# Substitutions in an antibody Fv against ribosomal protein bL17

Large ribosomal subunit protein bL17 poses a problem of mixed chemistry. Nonpolar side chains on its strands lie among charged ones, and a binder that covers such a surface must compensate for the water it strips from polar groups. The binder here is an antibody Fv. All structures and binding effects described are predicted by computation, and none is measured in a laboratory.

Target sequence: MRHGHGLRKLNRTSSHRLAMLQNMMNSLIEHEVIKTTVPKAKELRRVIEPMITLAKKPTVANKRLAFDRLRDRDSVVKLFGELGPRFAARPGGYTRILKMGFRVGDNAPMALVELVDRPEIKEEAAEQGAAE

Starting Fv: VH: EVQLVQSGAEVKKPGASVKVSCKASGYTLATYLMHWVRQAPGQGLEWIGYILTKINDITYARKFQGRVTMTADTSTSTVYMELSSLRSEDTAVYYCARQKGLSGKYFAYWGQGTLVTVSS VL: DVQVTQSPSSLSASVGDRVTITCRSSQSVIDEDGDNYFSWYLHKPGKAPQLLIYEASNRASGVPDRFSGSGSGTDFTLTISSLQPEDFATYYCQQNLLFRATFGQGTKVEIK

Co-folded model of the target and the binder:
């Protein structure tokens, strides 16, 4: 096999990108909103939405797969305990990307990424019940 | 239910600073945009800026850049707007307003307003 | 920044009249995903502003059917089909692209 070290360097660059995406996924699960560049936001959406779909079926195998991708126990707990049930009836589109202008210095296009259907649903349900 | 309760009216001299508070209840303060808007007598509504505390995202209108500071205390669910180097034209009613959400691009909830009077 | 020009500055009308208020933004307030950042508010002295219309055409909860909004990209219209005594107020349009809000200068509606 004649693969040079240049191909391995490309693989290292991909590994750095995967670690970055993992960190962004964990941040989005914890905070339900993050600020990043538009390209990174689009990549984050592509990886986080399958994770939320996975969490709709809370099997041992699916939790193991989620941990293999996230490497963060608290994220897996929230993903399966809260986000899966929250999005159970939604077929997809769990995230939204909101453009936020450009970063000073490098002029990078910035965005907010959010999980939709946030906690206000819980407050509305409680308020409706209390209003009787 | 979402409620925004602001601090009381203030009278200031030119050159002073004012710090208006907005206490939020019925939701988690840190996860929603809080905007500040003012209305001077006989004038329209004027946007001042917003704070999204969770990710430390703070943005000011260009007119107020350098004179306004927005902060939050999540332990008391309170947002603050401080305006320095006050002038008579800063006399206005100041409102806090919560954006519905990141996907809801409108100001769904408003505080009662705080009158700030700047007079020599 | 996006500028918003509202017209007219004031108007006088009778109960039952059809009232139309227009706003124009200096650039489109619809983003590339089709999200619309345009809203209308009602403001009475001594009260907080009240949301009437969001996303150009959706009535907020509790807003009567006589209020309607329309428009595209840069040109927006608020219509009150049959003016009522309680509609005496100042109306503001707003854009919120990039969450940097801009309001129109307002339209004062006076009942004759």
């Amino acid at each position: 096999m004649r693969h040079g070290h240049g191909l391995r360097k490309l693989n290292r660059t991909s590994s750095h990108r995967l670690a970055m995406l993992q960190n962004m996924m964990n941040s989005l699960i914890e905070h339900e909103v993050i600020k990043t560049t538009v390209p990174k936001a689009k990549e984050l959406r592509r990886v986080i939405e399958p994770m939320i779909t996975l969490a709709k079926k809370p099997t041992v195998a699916n939790k193991r797969l989620a941990f293999d991708r996230l490497r963060d126990r608290d994220s897996v707990v929230k993903l399966f305990g809260e986000l899966g049930p929250r999005f159970a009836a939604r077929p997809g589109g769990y995230t939204r990307i909101l453009k936020m202008g450009f970063r000073v210095g490098d002029n990078a296009p910035m965005a907010l990424v959010e999980l939709v259907d946030r906690p206000e649903i819980k407050e509305e349900a409680a308020e409706q019940g209390a209003a009787e | 239910e979402v409620q925004l309760v602001q601090s009381g009216a203030e009278v200031k001299k030119p050159g002073a600073s004012v710090k208006v508070s907005c206490k939020a209840s019925g939701y988690t303060l840190a996860t929603y945009l809080m905007h500040w808007v003012r209305q001077a007598p006989g004038q329209g509504l004027e946007w001042i800026g917003y704070i999204l505390t969770k990710i430390n995202d703070i943005t000011y209108a260009r007119k107020f850049q350098g004179r306004v500071t927005m902060t939050a205390d999540t332990s008391t669910s309170t947002v603050y707007m401080e305006l320095s180097s006050l002038r008579s034209e800063d006399t206005a009613v100041y409102y806090c307003a919560r954006q519905k959400g990141l996907s809801g691009k409108y100001f769904a909830y408003w505080g009662q307003g705080t009158l700030v009077t700047v007079s020599s | 920044d996006v500028q918003v020009t509202q017209s007219p500055s004031s108007l006088s009308a009778s109960v039952g009249d059809r009232v139309t208020i227009t706003c124009r933004s200096s650039q489109s307030v619809i983003d590339e995903d089709g999200d619309n950042y345009f809203s209308w508010y009602l403001h009475k002295p001594g009260k907080a502003p009240q949301l009437l219309i969001y996303e150009a055409s959706n009535r907020a909860s509790g807003v009567p059917d006589r209020f309607s909004g329309s428009g595209s990209g840069t040109d927006f219209t608020l219509t009150i089909s049959s003016l009522q005594p309680e509609d005496f107020a100042t109306y503001y349009c707003q854009q919120n692209l990039l969450f940097r809000a801009t309001f129109g200068q307002g339209t004062k509606v006076e009942i004759k």

Residues are numbered sequentially along each chain, not by an antibody convention. Each mutant is made from, and compared with, the best design so far, called the incumbent.

## Light-chain Glu32Trp

Light-chain Glu32Trp, in CDR-L1, is predicted to weaken the interaction with the target. It replaces a carboxylate with a large aromatic ring. Neither the starting Fv nor the mutant can be placed reliably on the target, so contacts cannot explain the loss. The starting Fv remains the incumbent.

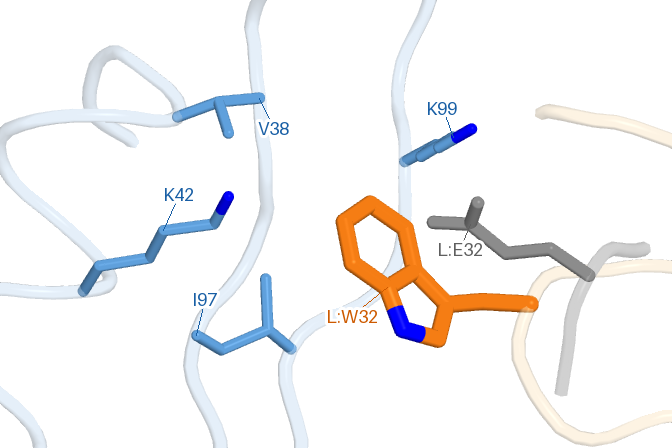
Light-chain Glu32Trp with target Val38, Lys42, Ile97 and Lys99, the old binder overlaid on the new pose (old side chain gray, new side chain orange, target residues blue). Only one of the repeated predictions is pictured each time, with dashes for its possible hydrogen bonds; the description keeps to bonds found in a majority of the models.

## Light-chain Glu32Arg

The computed effect of light-chain Glu32Arg on binding, judged against the incumbent, is a reduction. The charge is reversed, but the binding mode is again too uncertain to supply a structural reason. Glutamate stays, having outranked both an aromatic and a basic replacement.

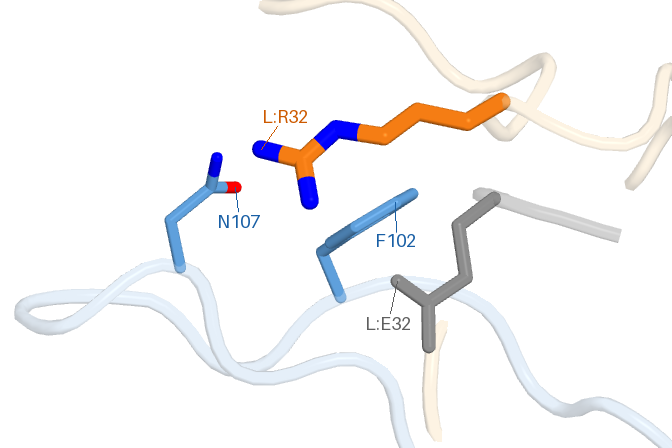
Light-chain Glu32Arg with target Phe102 and Asn107, the old binder overlaid on the new pose.

## Light-chain Asp33Tyr

With light-chain Asp33Tyr, predicted binding goes up. Where the incumbent has no dependable placement, the mutant adopts a defined one. The new CDR-L1 tyrosine lies against target Arg96, Ile97 and Leu98 and hydrogen-bonds to the backbone of Ile97.

Tyrosine plausibly suits this strand because its ring covers nonpolar surface while its hydroxyl can reach an exposed backbone group. Aspartate is shorter and costlier to remove from water. This mutant becomes the incumbent.

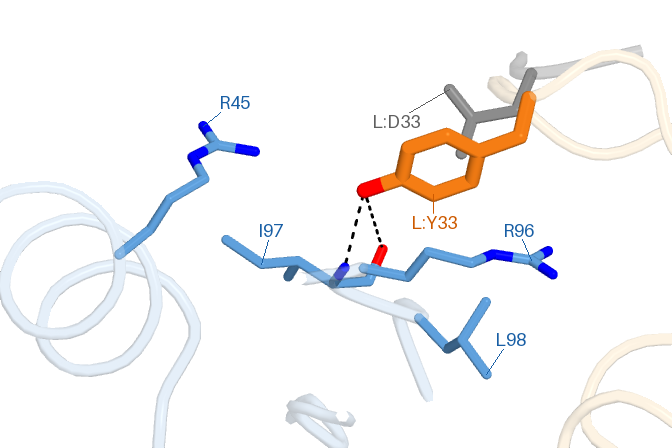
Light-chain Asp33Tyr with target Arg45, Arg96, Ile97 and Leu98, the old binder overlaid on the new pose.

## Heavy-chain Lys54Glu

Following heavy-chain Lys54Glu, the Fv is expected to bind more tightly. The CDR-H2 lysine simply rests against target His31. In a shifted pose, glutamate keeps that contact, adds a hydrogen bond to the histidine and also meets target Val33. A carboxylate can accept a hydrogen bond from the histidine ring, which lysine cannot, and this may underlie the gain. The substitution is carried forward.

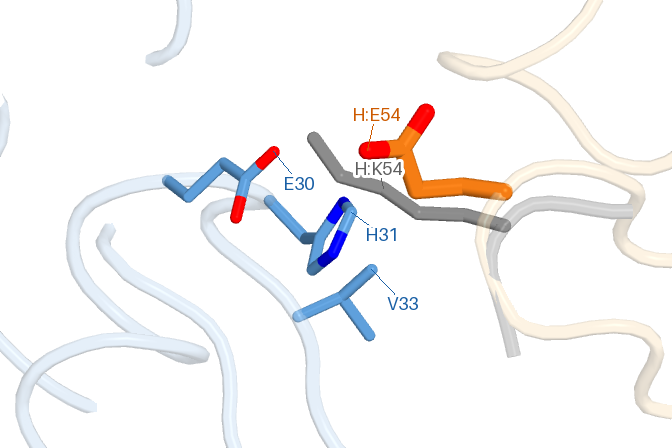
Heavy-chain Lys54Glu with target Glu30, His31 and Val33, the old binder overlaid on the new pose.

## Light-chain Phe99Asp

Light-chain Phe99Asp greatly weakens the modelled interaction. In the incumbent, this CDR-L3 phenylalanine covers a hydrophobic patch formed by target Leu98, Met100 and Leu112. With aspartate, the Fv no longer has a reliable position on the target. The likely cost is twofold: the patch loses its cover, and a charge is offered to side chains that cannot solvate it. Phenylalanine is retained.

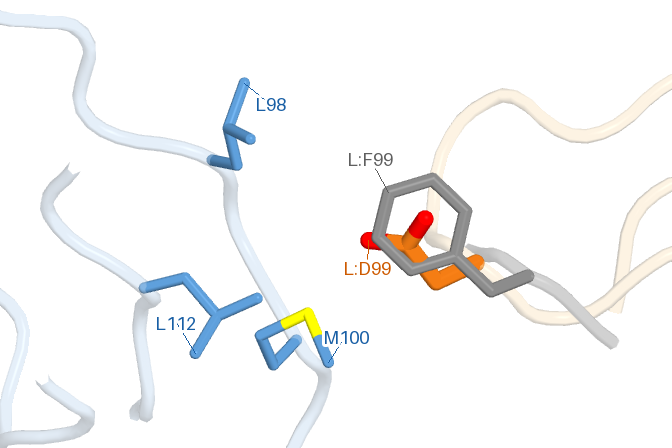
Light-chain Phe99Asp with target Leu98, Met100 and Leu112.

## Heavy-chain Ser103Asp

The predicted effect of heavy-chain Ser103Asp is a large reduction in binding. The CDR-H3 serine only grazes target Arg96 and Glu114, yet replacing it leaves the binding mode unresolved. Aspartate could in principle pair with the arginine, but repulsion from the glutamate or the cost of burying a charge may dominate. A lightly contacting position is therefore not necessarily free to vary. The incumbent stands.

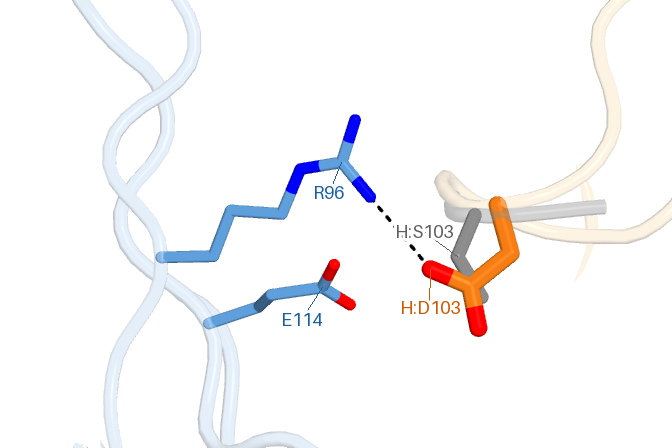
Heavy-chain Ser103Asp with target Arg96 and Glu114.

## Light-chain Leu98Met

With light-chain Leu98Met, computed binding rises. The CDR-L3 leucine makes only glancing contact with target Lys99 and Met100, whereas methionine settles against Met100. Elsewhere, heavy-chain Tyr32 gains contact with target Glu120. The flexible, unbranched side chain may fit the edge of the hydrophobic patch more easily in this background, although the distant contact could also contribute. The mutant becomes the incumbent.

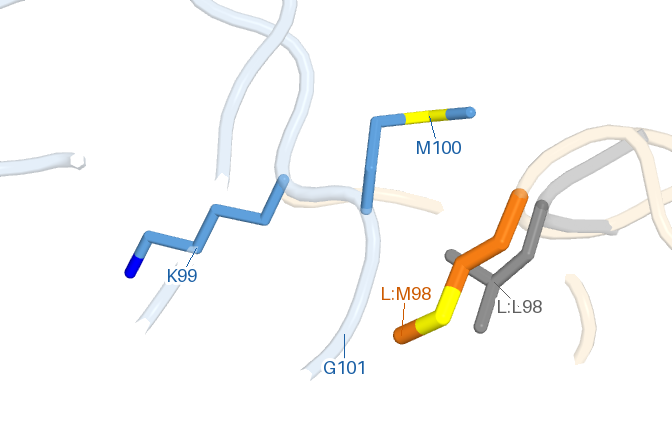
Light-chain Leu98Met with target Lys99, Met100 and Gly101.

## Heavy-chain Glu54Lys + light-chain Tyr33Phe

Following heavy-chain Glu54Lys + light-chain Tyr33Phe, the Fv is predicted to bind far less tightly. Lysine still touches target His31 but loses the hydrogen bond. Phenylalanine lies along target Arg96, Ile97 and Leu98 but, lacking a hydroxyl, makes no bond to the Ile97 backbone.

The pose moves, separating heavy-chain Tyr32 from target Glu120 and heavy-chain Ile55 from target Ile34. A new salt bridge from heavy-chain Arg98 to target Glu127 and a hydrogen bond from light-chain Glu32 to the backbone of target Lys99 do not compensate. The lost hydrogen bonds probably matter, but this mutant cannot apportion the damage. Neither substitution is kept.

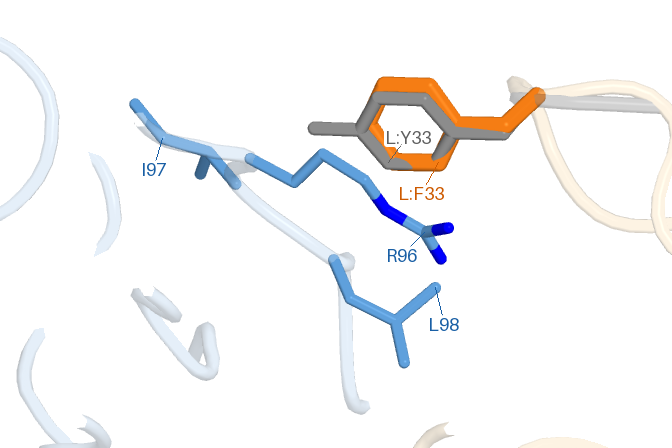
Light-chain Tyr33Phe with target Arg96, Ile97 and Leu98, the old binder overlaid on the new pose.

## Light-chain Tyr37Leu + Met98Leu

Light-chain Tyr37Leu + Met98Leu strengthens the predicted interaction. The tyrosine at position 37, in CDR-L1, only brushes target Arg96 and Leu98, and its replacement makes no lasting contact. The restored light-chain Leu98 now sits against target Lys99 and Met100, and heavy-chain Ser103 gains contact with target Leu98. Meanwhile, heavy-chain Tyr32 loses a hydrogen bond to target Glu120, and light-chain Tyr33 loses its packing against target Ile97.

Removing a bulky ring may let neighbouring loops seat differently, which would explain why leucine now fits where it earlier ranked below methionine. Neither substitution is tested alone in this background, so the gain belongs to the pair. Both enter the incumbent.

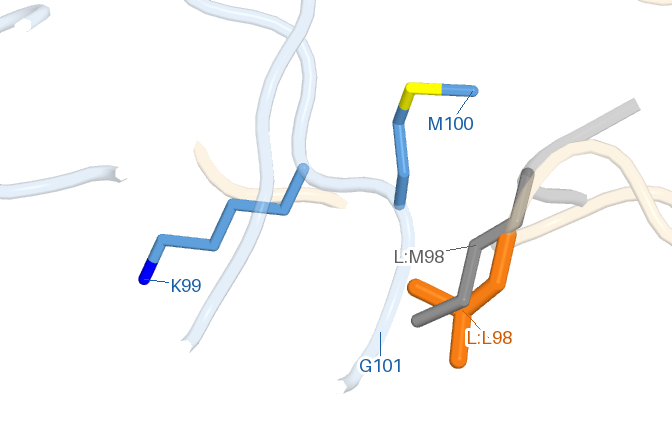
Light-chain Met98Leu with target Lys99, Met100 and Gly101.

## Heavy-chain Tyr50Asn + Leu52Asn

Judged against the incumbent, the modelled effect of heavy-chain Tyr50Asn + Leu52Asn is a large reduction in binding. In CDR-H2, position 50 loses its marginal contact with target Met100, and position 52 trades packing against target Val33 for a faint touch on Leu112. As the Fv repositions, heavy-chain Glu54 gives up its hydrogen bond to target His31 and pairs with target Arg118. Small polar amides are probably poor partners for this nonpolar surface, though their separate effects are unknown. Both are discarded.

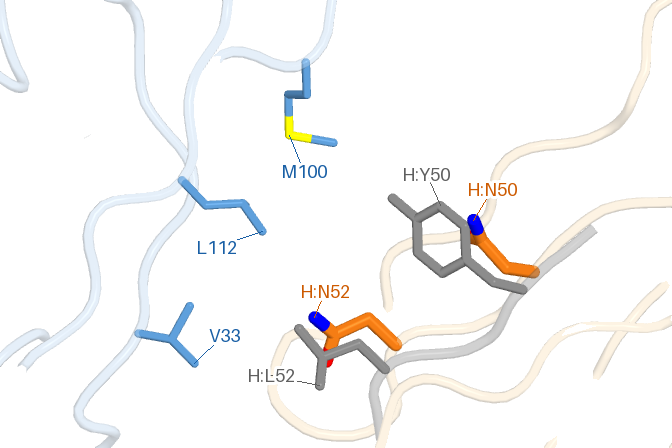
Heavy-chain Tyr50Asn + Leu52Asn with target Val33, Met100 and Leu112.

## Heavy-chain Glu54Lys

With heavy-chain Glu54Lys alone, predicted binding goes down. In the current incumbent, the glutamate hydrogen-bonds to target His31, lies against His31 and Val33, and forms a salt bridge with target Lys122. Lysine keeps only the packing against the histidine, and heavy-chain Tyr32 loses contact with target Glu120.

This agrees with the earlier gain from the opposite substitution and suggests that an acid suits the space between these target residues. The loss is smaller than when light-chain Tyr33Phe accompanies it, hinting that the tyrosine hydroxyl also counts, although the backgrounds differ. Glutamate stays.

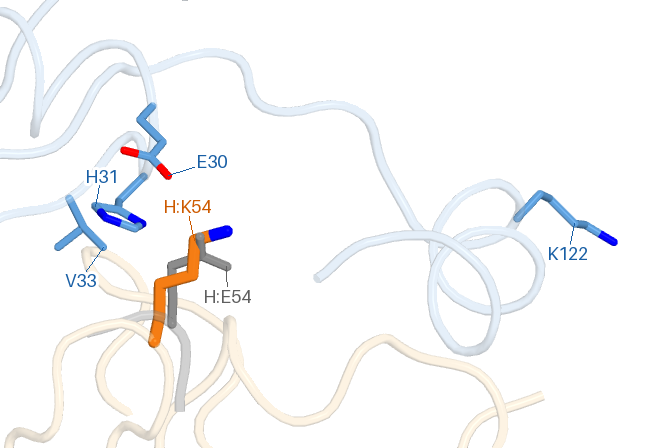
Heavy-chain Glu54Lys with target Glu30, His31, Val33 and Lys122.

## Heavy-chain Ile55Trp

Following heavy-chain Ile55Trp, the Fv is expected to bind much less tightly. The CDR-H2 isoleucine fits against target His31 and Val33. Tryptophan spreads over target Val33, Ile34, Lys35 and Leu112 in an altered pose, which also brings heavy-chain Leu102 against target Leu98 and Leu112.

However, heavy-chain Glu54 loses its hold on target His31, and heavy-chain Tyr32 leaves target Glu120. The large ring appears to gain nonpolar contact by displacing more valuable interactions. Isoleucine is retained.

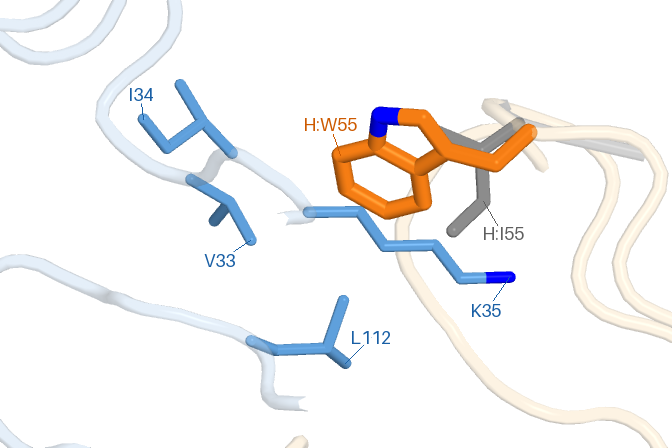
Heavy-chain Ile55Trp with target Val33, Ile34, Lys35 and Leu112, the old binder overlaid on the new pose.

## Light-chain Tyr33Lys

Light-chain Tyr33Lys weakens the computed interaction. Tyrosine rests on target Arg96 and bonds to the backbone of target Ile97, whereas lysine finds no stable partner. A flexible cation is probably ill suited beside an arginine. Since aspartate also ranks below tyrosine here, the position seems to favor a hydroxyl-bearing ring over either charge. The incumbent is unchanged.

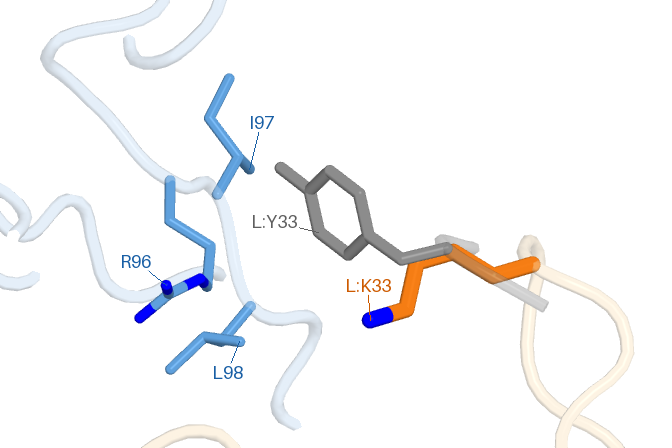
Light-chain Tyr33Lys with target Arg96, Ile97 and Leu98.

## Heavy-chain Glu54Asp + Ile55Gln

The predicted effect of heavy-chain Glu54Asp + Ile55Gln on binding is a steep reduction. Aspartate preserves the hydrogen bond and packing with target His31 but loses target Val33 and the salt bridge to Lys122. Glutamine leaves target His31, contacts Val33 and Ile34, and hydrogen-bonds to the backbone of Val33 and Lys35.

The shorter acid may lack the necessary reach, and glutamine's new bonds may do little more than replace bonds to water. Either substitution could dominate the loss, and neither is carried forward.

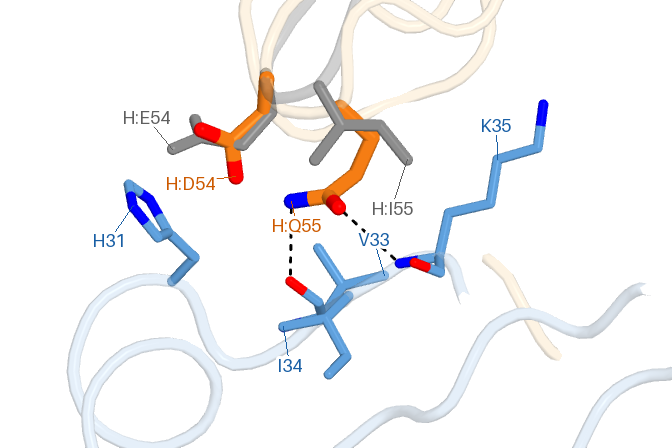
Heavy-chain Glu54Asp + Ile55Gln with target His31, Val33, Ile34 and Lys35, the old binder overlaid on the new pose.

## Heavy-chain Arg98Tyr

With heavy-chain Arg98Tyr, modelled binding falls. The CDR-H3 arginine forms a salt bridge with target Glu120, which tyrosine scarcely reaches. Heavy-chain Tyr27 gains contact with target Ile121, and heavy-chain Thr28 and Ala30 make backbone-to-backbone hydrogen bonds with target Lys122 and Glu120, respectively. Against this, heavy-chain Tyr32 parts from target Glu120 and heavy-chain Glu54 from target His31. The charge pair and the contacts lost with it apparently outweigh the additions, and arginine stays.

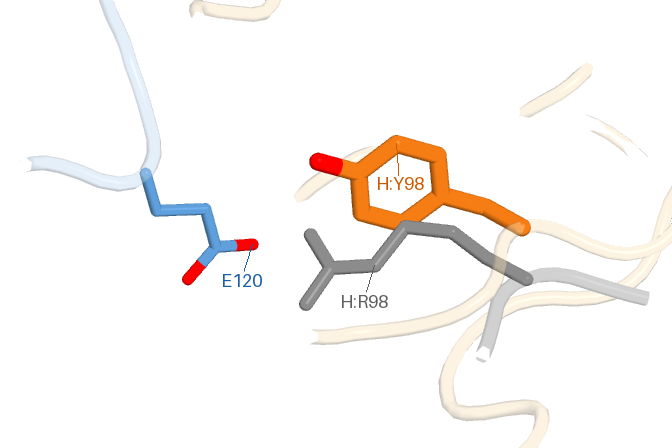
Heavy-chain Arg98Tyr with target Glu120.

## The resulting Fv and the preferences of the site

The best design overall is the incumbent established by light-chain Tyr37Leu + Met98Leu. It differs from the start by heavy-chain Lys54Glu and light-chain Asp33Tyr + Tyr37Leu. Its predicted binding is far better than that of the starting Fv, and its interface is modelled with confidence.

Final Fv: VH: EVQLVQSGAEVKKPGASVKVSCKASGYTLATYLMHWVRQAPGQGLEWIGYILTEINDITYARKFQGRVTMTADTSTSTVYMELSSLRSEDTAVYYCARQKGLSGKYFAYWGQGTLVTVSS VL: DVQVTQSPSSLSASVGDRVTITCRSSQSVIDEYGDNLFSWYLHKPGKAPQLLIYEASNRASGVPDRFSGSGSGTDFTLTISSLQPEDFATYYCQQNLLFRATFGQGTKVEIK

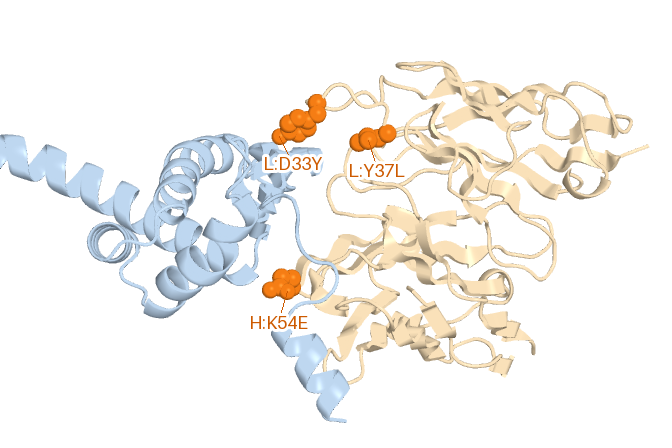
The whole final complex, with the target pale blue, the binder pale orange and the side chains that differ from the start as orange spheres.

The predictions favor nonpolar cover for the target's strands. Light-chain Phe99 sits over target Leu98, Met100 and Leu112, with leucine or methionine beside it at light-chain position 98, depending on the background. Medium-sized aliphatic residues, heavy-chain Leu52, Ile55 and Leu102, gather around target Val33.

Around this core, they favor polar groups of suitable reach: light-chain Tyr33 for the backbone of target Ile97, heavy-chain Glu54 for target His31 and Lys122, and heavy-chain Arg98 for target Glu120. Light-chain Glu32 bonds to the backbone of target Lys99. Heavy-chain Asp57 pairs with target Lys35, and CDR-H1 follows the target loop from Arg118 to Lys122, although no substitution tests these last two features directly.

The predictions disfavor an acid at light-chain position 99 or in place of the small heavy-chain Ser103, either charge at light-chain position 33, lysine at heavy-chain position 54, and paired asparagines at heavy-chain positions 50 and 52. They also disfavor tryptophan at heavy-chain position 55, where added contact comes at the expense of the neighbouring hydrogen bond to target His31.